Q: What is the starting design, and how does it sit on its target?

A: It is a nanobody against a metazoan PB1 domain-containing protein, possibly just one domain of it. All structures and outcomes here are computed, with no affinity measured. Numbering runs sequentially along each chain, without an antibody scheme.

Target: MNGQLDLSGKLIIKAQLGDDIRRIPIHNEDITYDELVLMMQRVFRGKLQSNDEVTIKYKDEDDDLITIFDSSDLSFAIQCSRILKLTLFVNGQPRPLESCQVKYLRKELIELRNKINGLLECLEPPSEPGWLVLLLPKPSL

Starting nanobody: QVQLVESGGGLVQVGGSLRLSCVVSGSVDFNADVGWYRQAPGKRREMVADIDDDGDTEYAGSVKGRFTISRDNAKKTSYLQMNNVKPEDTGVYYCRLLYGGFYWGQGTQVTVSS

Co-folded model of the target and the binder:
């Protein structure tokens, strides 16, 4: 099963969390609802917490989002399509879209904030004067 | 085709230790995301420990500090070392592989007795 996968006739789950879309081939179609939730939590780790309440909806032929509540609903959805399109909602809402540019900018802003806080700490006296510590020789990096 | 076979389950005393093994067979590169999950009667299957292809580990809060996941890529085997076991650790333990898809083993029973 490594190298070049044969996906012909296999169930493919196309799962969406916000703007993050993943394709997951399924070789055991007897998957239960609980196993699907565990799979989603692992696939989207870092974006889903283990304690998040996840609502899963599939898109039917009319583009309606149909909620999957249990394994019976899941089994029916699997019978309807070889590509099962799922949308994940955390705590009853879709996760906000987060582009790579926004994620990068947020990271840069956090780093800048931390640098500012660090400089401000250099100006504050600690329990002992921090200025005396700064005047002492420091070990090399 | 990919198959996962768990072993090492059984009866263990409270405070004791047990080591579970999962052998992966088939045409797969074992540089994959592996994990151990468990299910107690009447409860949902839950994550116990995961280890990714870089060796980064993640543990459920209830087992952190007591259980250790490891892997031997040459043997295509993952291990779950269970130390200081408690009655709530009783259940069926499943090996899981994420490699192009999601694969489960058949499970091995662990029973913790006083």
């Amino acid at each position: 099963m490594n190298g070049q996968l044969d996906l012909s006739g296999k169930l493919i789950i196309k799962a969406q969390l916000g703007d993050d879309i993943r394709r997951i081939p399924i070789h055991n179609e007897d998957i239960t609802y609980d196993e699907l939730v565990l799979m989603m939590q692992r696939v989207f780790r870092g974006k889903l917490q283990s304690n998040d309440e996840v609502t899963i909806k599939y898109k039917d032929e009319d583009d309606d989002l149909i909620t999957i509540f249990d394994s019976s609903d899941l089994s029916f959805a699997i019978q309807c399509s070889r590509i099962l399109k799922l949308t994940l909602f955390v705590n009853g809402q879709p996760r906000p879209l987060e582009s790579c540019q926004v994620k990068y900018l947020r990271k840069e802003l956090i780093e800048l904030r931390n640098k500012i806080n660090g400089l401000l700490e250099c100006l504050e006296p600690p329990s002992e004067p921090g200025w005396l510590v700064l005047l002492l020789p420091k070990p090399s990096l | 085709q990919v198959q996962l076979v768990e072993s090492g389950g059984g009866l263990v005393q409270v405070g004791g230790s047990l080591r579970l093994s999962c052998v992966v067979s088939g045409s797969v590169d074992f540089n994959a995301d592996v994990g151990w999950y468990r299910q107690a009667p009447g409860k949902r299957r839950e994550m116990v420990a995961d280890i990714d292809d870089d060796g980064d580990t993640e543990y459920a809060g209830s087992v952190k500090g007591r259980f250790t996941i490891s892997r031997d890529n040459a043997k295509k085997t993952s291990y779950l070392q269970m130390n200081n076991v408690k009655p709530e650790d009783t259940g069926v333990y499943y090996c899981r592989l994420l490699y192009g898809g999601f694969y489960w083993g058949q499970g091995t029973q662990v029973t913790v007795s006083s």

The binder lies against a target helix carrying D34, E35, L38, M39 and R42. Binder D33, D50 and E58 form salt bridges with target R42, its framework covers L38, and CDR3 reaches toward H27. Each round mutates the template, the best design so far.

Q: Does L98A/Y103H make the nanobody a weaker binder?

A: Yes, far weaker in the prediction. In CDR3, L98 grazes target R42 and V43, and Y103 rests against target H27. Both side chains shrink and no reliable pose emerges, but their effects cannot be separated.

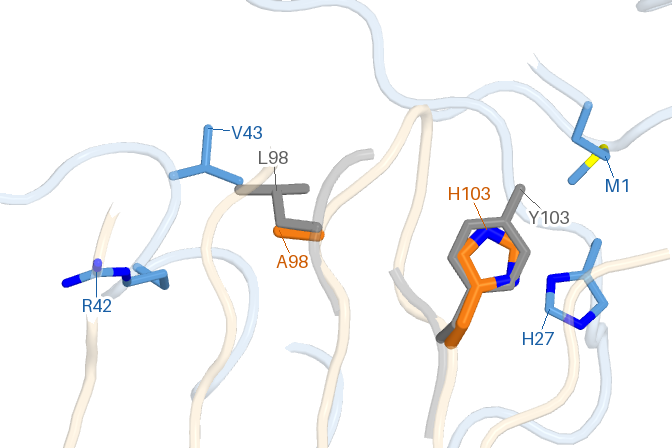
L98A/Y103H near target H27, R42 and V43, with old side chains gray, new ones orange and target residues blue. These views use one predicted model apiece and draw its polar contacts as dashes; the description keeps to bonds found in a majority of the models.

Q: Would D33Y/I51V bind weaker than the template, or stronger?

A: Weaker, the prediction suggests, with no dependable pose. D33 in CDR1 pairs with target R42 and R45, while I51 in CDR2 only brushes R42. Losing the negative charge is a plausible cause, though not isolated here.

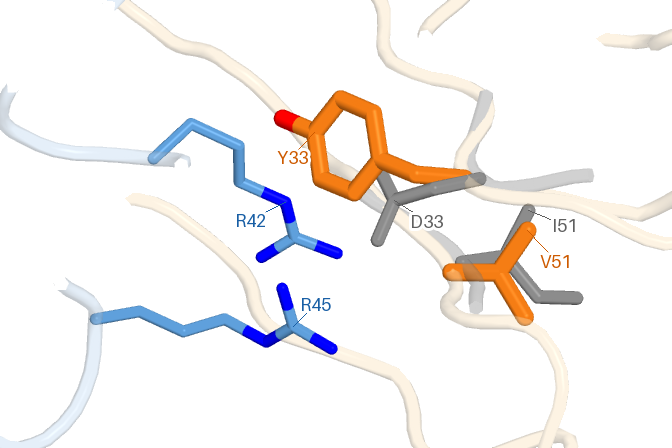
D33Y/I51V beside target R42 and R45.

Q: How does V28E affect the bound state?

A: It is predicted to stabilise it, and V28E joins the template. Neither valine nor glutamate at this CDR1 position touches the target consistently, so contacts do not explain the gain.

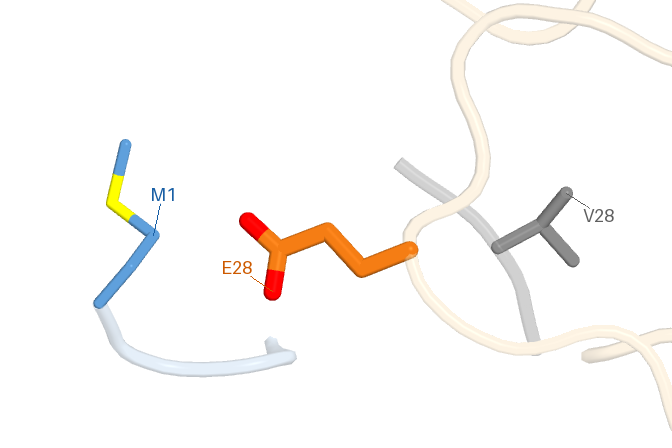
V28E shown with target M1.

Q: Does G100S/G101N weaken binding?

A: Yes, greatly, by prediction. These CDR3 glycines skim target P25, and the variant has no convincing pose. Glycine permits tight approaches and unusual backbone angles, which one or both positions may need.

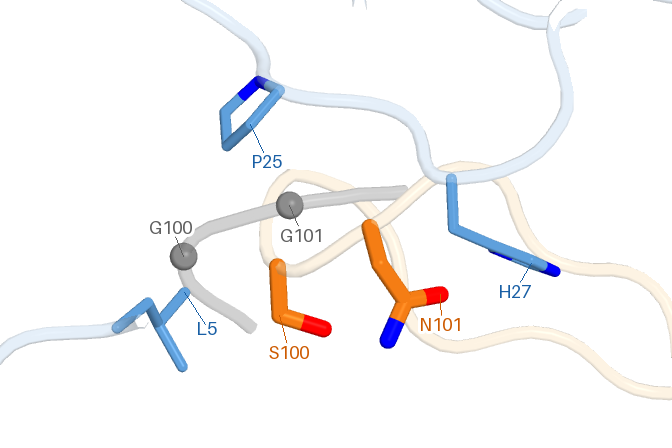
G100S/G101N near target L5, P25 and H27.

Q: Would F102E/Y103L bind weaker or stronger?

A: Much weaker, the model suggests, and its placement is uncertain. F102 in CDR3 nestles against target I24, M39, R42 and V43, with a backbone hydrogen bond to P25. Glutamate probably suits this largely greasy patch poorly, but the ring against target H27 disappears too.

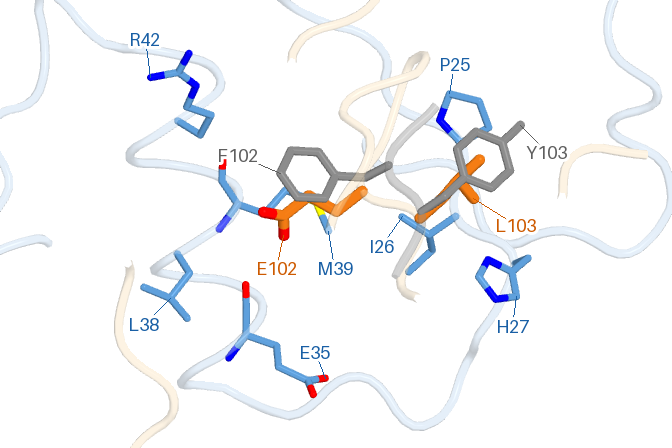
F102E/Y103L among target P25, H27, M39 and R42.

Q: What is the impact of E58S on the bound state?

A: It is strongly destabilised in the prediction, leaving no trustworthy pose. E58 in CDR2 forms a salt bridge with target R42, which short, neutral serine cannot replace. The neighbouring acids apparently do not compensate.

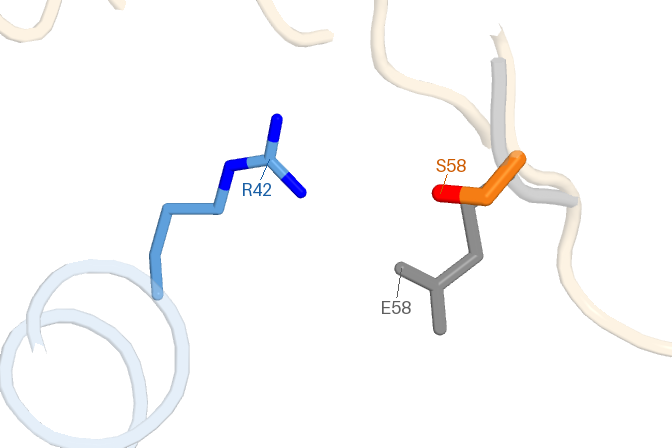
E58S beside target R42.

Q: Does G100L/Y103W make it a weaker binder?

A: No, it is predicted to be far stronger, and both mutations enter the template. Where glycine only skimmed, L100 packs against target P25 and forms a backbone hydrogen bond with H27. W103 keeps the H27 contact with a larger ring.

The pose shifts. Binder G101 gains a backbone hydrogen bond to target P25, F102 reaches E35, and D33 presses against R42. Binder R45 loses its salt bridge and packing with target E35, and R96 eases off R42. A snugger CDR3 may explain the gain, though neither mutation can be credited alone.

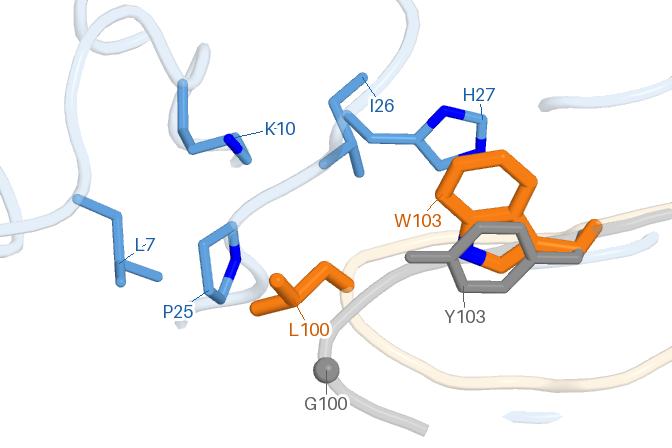
G100L/Y103W near target L7, K10, P25 and H27.

Q: Would E58K/L98I bind weaker than this template, or stronger?

A: Far weaker, by prediction, with no settled pose. Lysine turns E58's attraction to target R42 into likely repulsion, consistent with E58S. L98 now has no lasting target contact, although isoleucine could still disturb the loop.

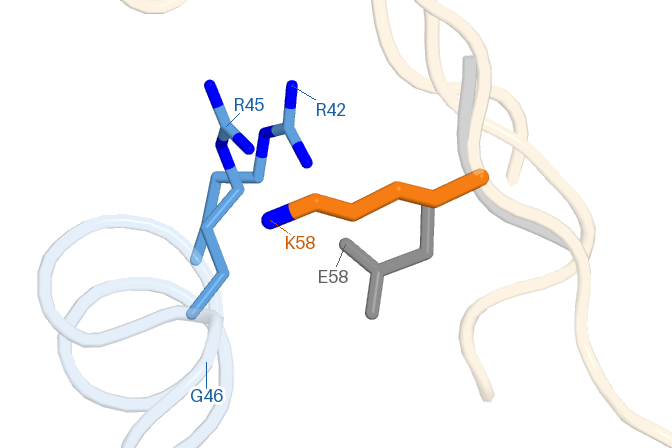
E58K near target R42, R45 and G46.

Q: How would you characterise the effect of D52Y?

A: The modelled complex is greatly destabilised. D52 in CDR2 forms a salt bridge with target R45 in the template. Tyrosine removes the charge and adds bulk, and no clear pose remains.

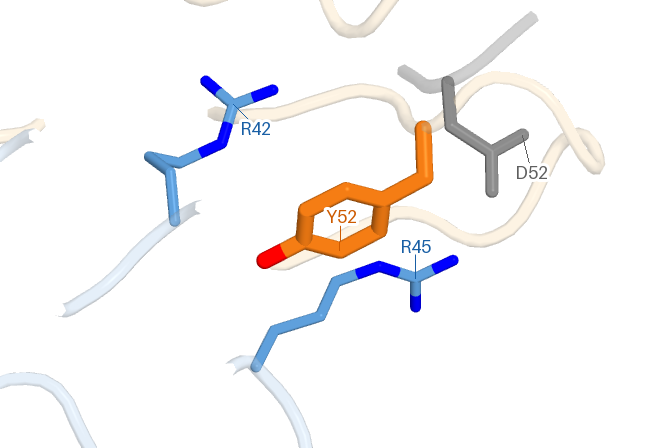
D52Y beside target R42 and R45.

Q: Does F102S weaken binding?

A: Yes, the predicted loss is large, and the pose is unresolved. F102 now lies against target E35, L38, M39 and R42, with a backbone hydrogen bond to H27. Serine cannot fill that space, so this single mutation points to the ring as an anchor.

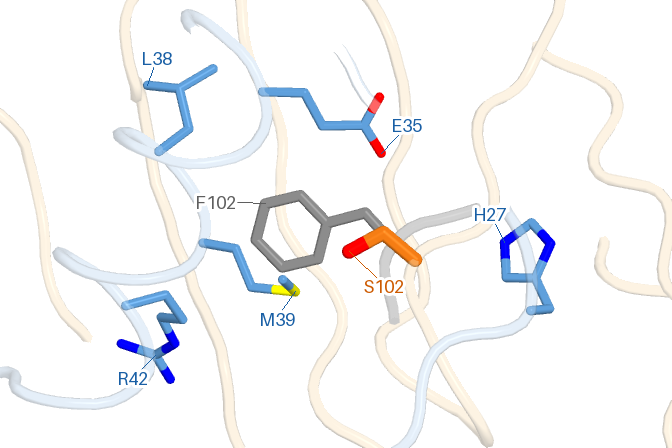
F102S among target H27, E35, L38, M39 and R42.

Q: Would D33T bind weaker or stronger?

A: Much weaker, according to the model, which cannot place it reliably. D33 both touches target R42 and pairs with its charge. Threonine is similar in size but neutral, suggesting that the charge matters.

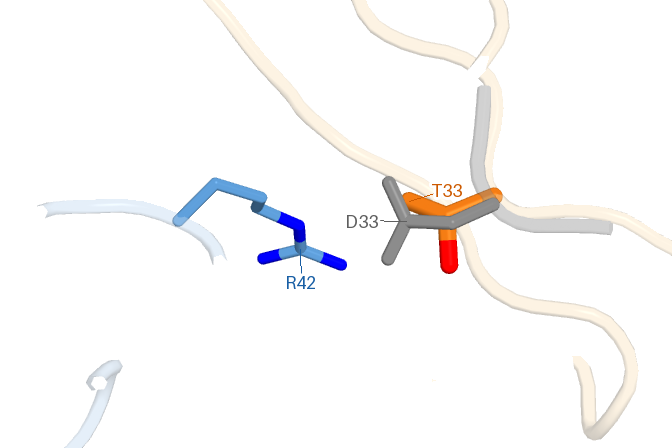
D33T beside target R42.

Q: What does L100W/W103T do to the bound state?

A: It is expected to destabilise it severely, and no firm pose appears. Tryptophan may crowd target P25 where leucine fits, while threonine gives up the broad ring against H27. Either could be responsible.

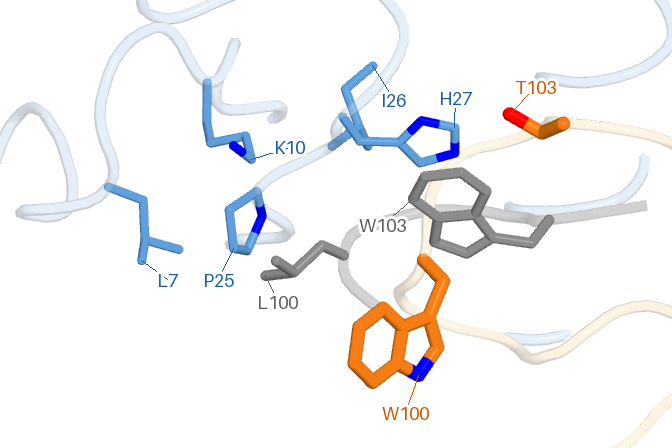
L100W/W103T near target L7, K10, P25 and H27.

Q: Does R96W make the binder weaker?

A: Yes, far weaker in the prediction, with no credible pose. R96 in CDR3 sits near target R42, so removing a like charge might seem helpful. The contacts do not explain the loss; perhaps tryptophan is too bulky, or arginine supports the binder's own structure.

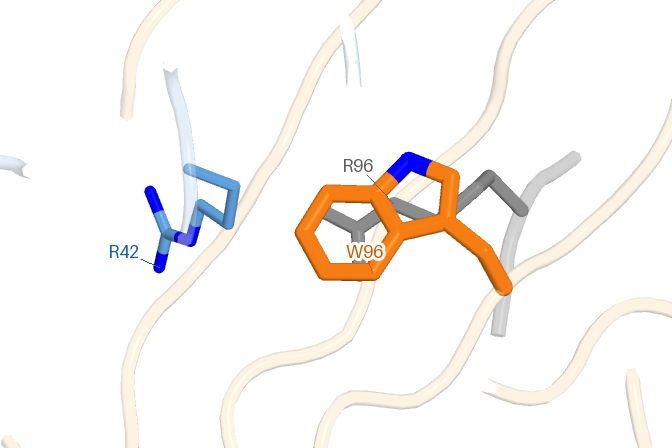
R96W beside target R42.

Q: Would Y99P bind weaker or stronger?

A: Far weaker, the model indicates, and its pose is in doubt. Y99 only brushes target H27, but proline restricts the backbone and removes its amide hydrogen, possibly distorting CDR3.

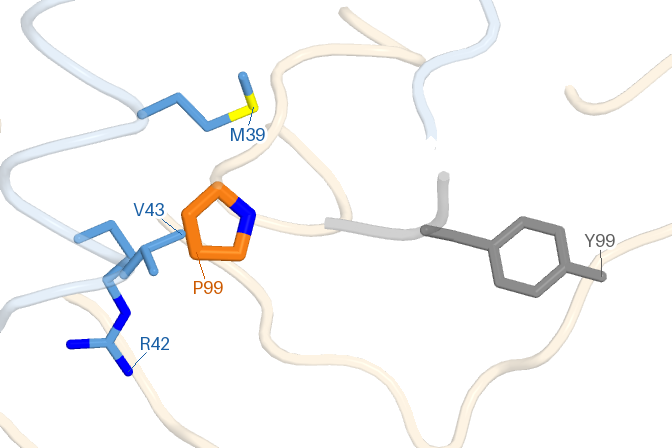
Y99P shown with target M39, R42 and V43.

Q: How does W103N affect the complex?

A: It is predicted to be strongly destabilised, with no dependable pose. W103 lays a broad aromatic face against target H27, which small, polar asparagine probably cannot match.

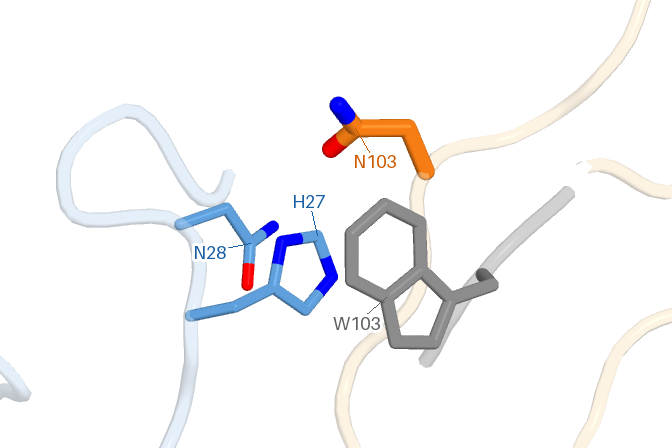
W103N beside target H27 and N28.

Q: Does D52N weaken binding?

A: Yes, by prediction, though less than D52Y. Asparagine keeps the shape but loses the salt bridge to target R45, merely grazing R42. Binder D50 picks up target R45, E58 loses its bridge to R42, and R96 packs against R42. The charge seems to organise this network.

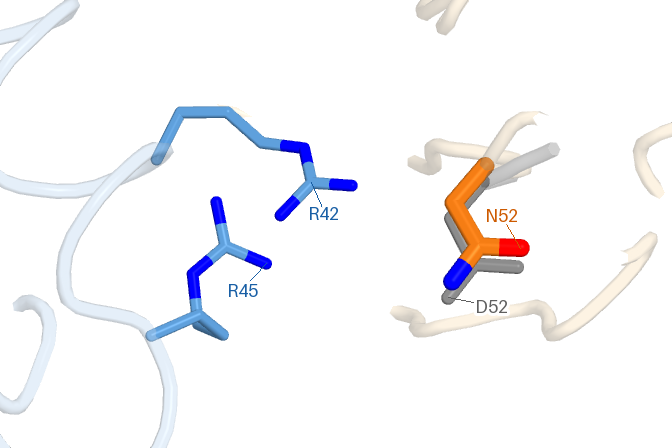
D52N beside target R42 and R45.

Q: Would L100F/G101V bind weaker or stronger?

A: Much weaker, the prediction says, without a clear pose. The template's L100 and G101 make backbone hydrogen bonds to target H27 and P25, respectively. A rigid ring or a branched valine could disrupt that close approach.

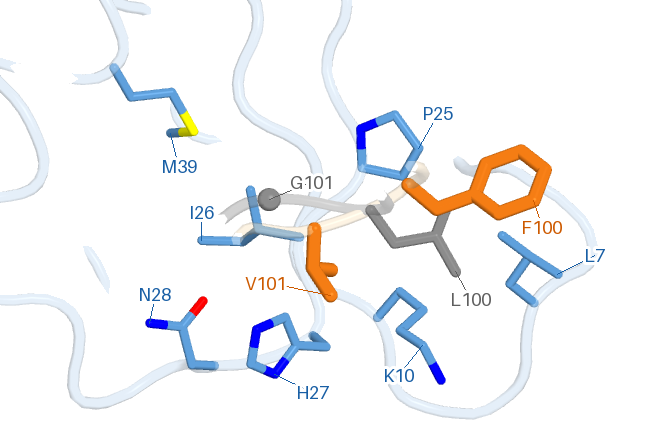
L100F/G101V near target K10, P25, I26 and H27.

Q: What is the impact of L100E/W103Y on the bound state?

A: It is greatly destabilised in the model. Y103 still rests on target H27, but E100 only skims P25 and lacks leucine's backbone bond to H27. The pose shifts: G101 and F102 lose their hydrogen bonds, and F102 leaves target E35. Binder R45 regains its bridge to E35, and R96 packs against target R42. This resembles the earlier arrangement, suggesting that L100, W103 or both hold CDR3 in place.

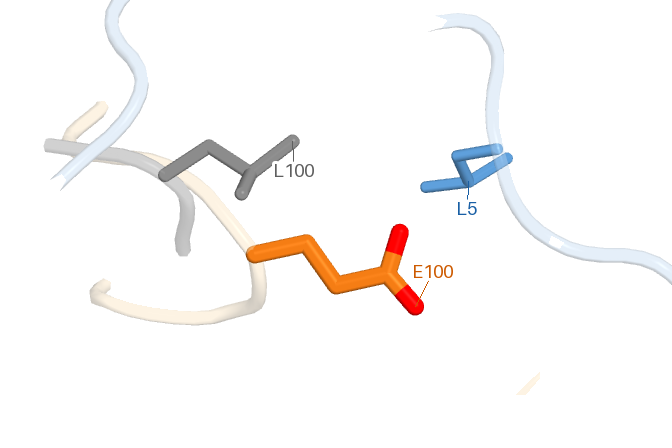
L100E shown with target L5.

Q: Which design is best overall?

A: The one carrying V28E/G100L/Y103W, predicted to bind far better than the start, with a confidently modelled interface.

Final nanobody: QVQLVESGGGLVQVGGSLRLSCVVSGSEDFNADVGWYRQAPGKRREMVADIDDDGDTEYAGSVKGRFTISRDNAKKTSYLQMNNVKPEDTGVYYCRLLYLGFWWGQGTQVTVSS

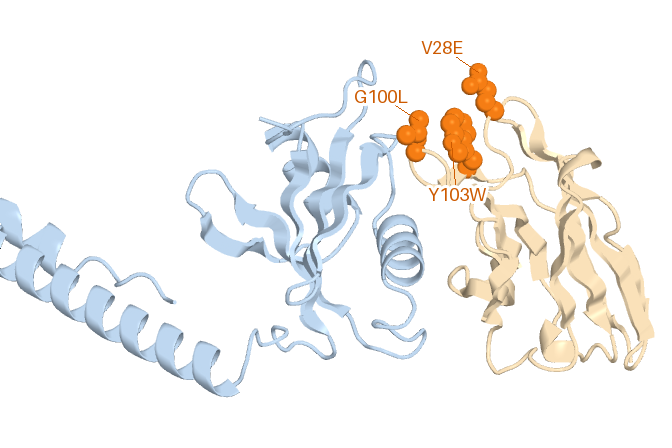
The final complex, with the target pale blue, the binder pale orange and side chains that differ from the start as orange spheres.

Q: What does this target want from a binder?

A: The predictions favor acids facing its arginines: binder D33, D50 and E58 around target R42, and D52 at target R45. They also favor a close-fitting CDR3, with leucine at 100 against target P25, glycine at 101, phenylalanine at 102 against L38 and M39, and tryptophan at 103 against H27. The choices at 100 and 101 rest only on paired mutations.

In the framework, binder Y37, R45 and W104 cover target L38, W104 hydrogen-bonds to E35, and R44 pairs with D34. These positions, like D50, are never varied. Glutamate at 28 is favored for unclear reasons.

The predictions argue against neutralising or reversing the interface acids, putting small polar residues at 102 or 103, and introducing tryptophan at 96 or proline at 99.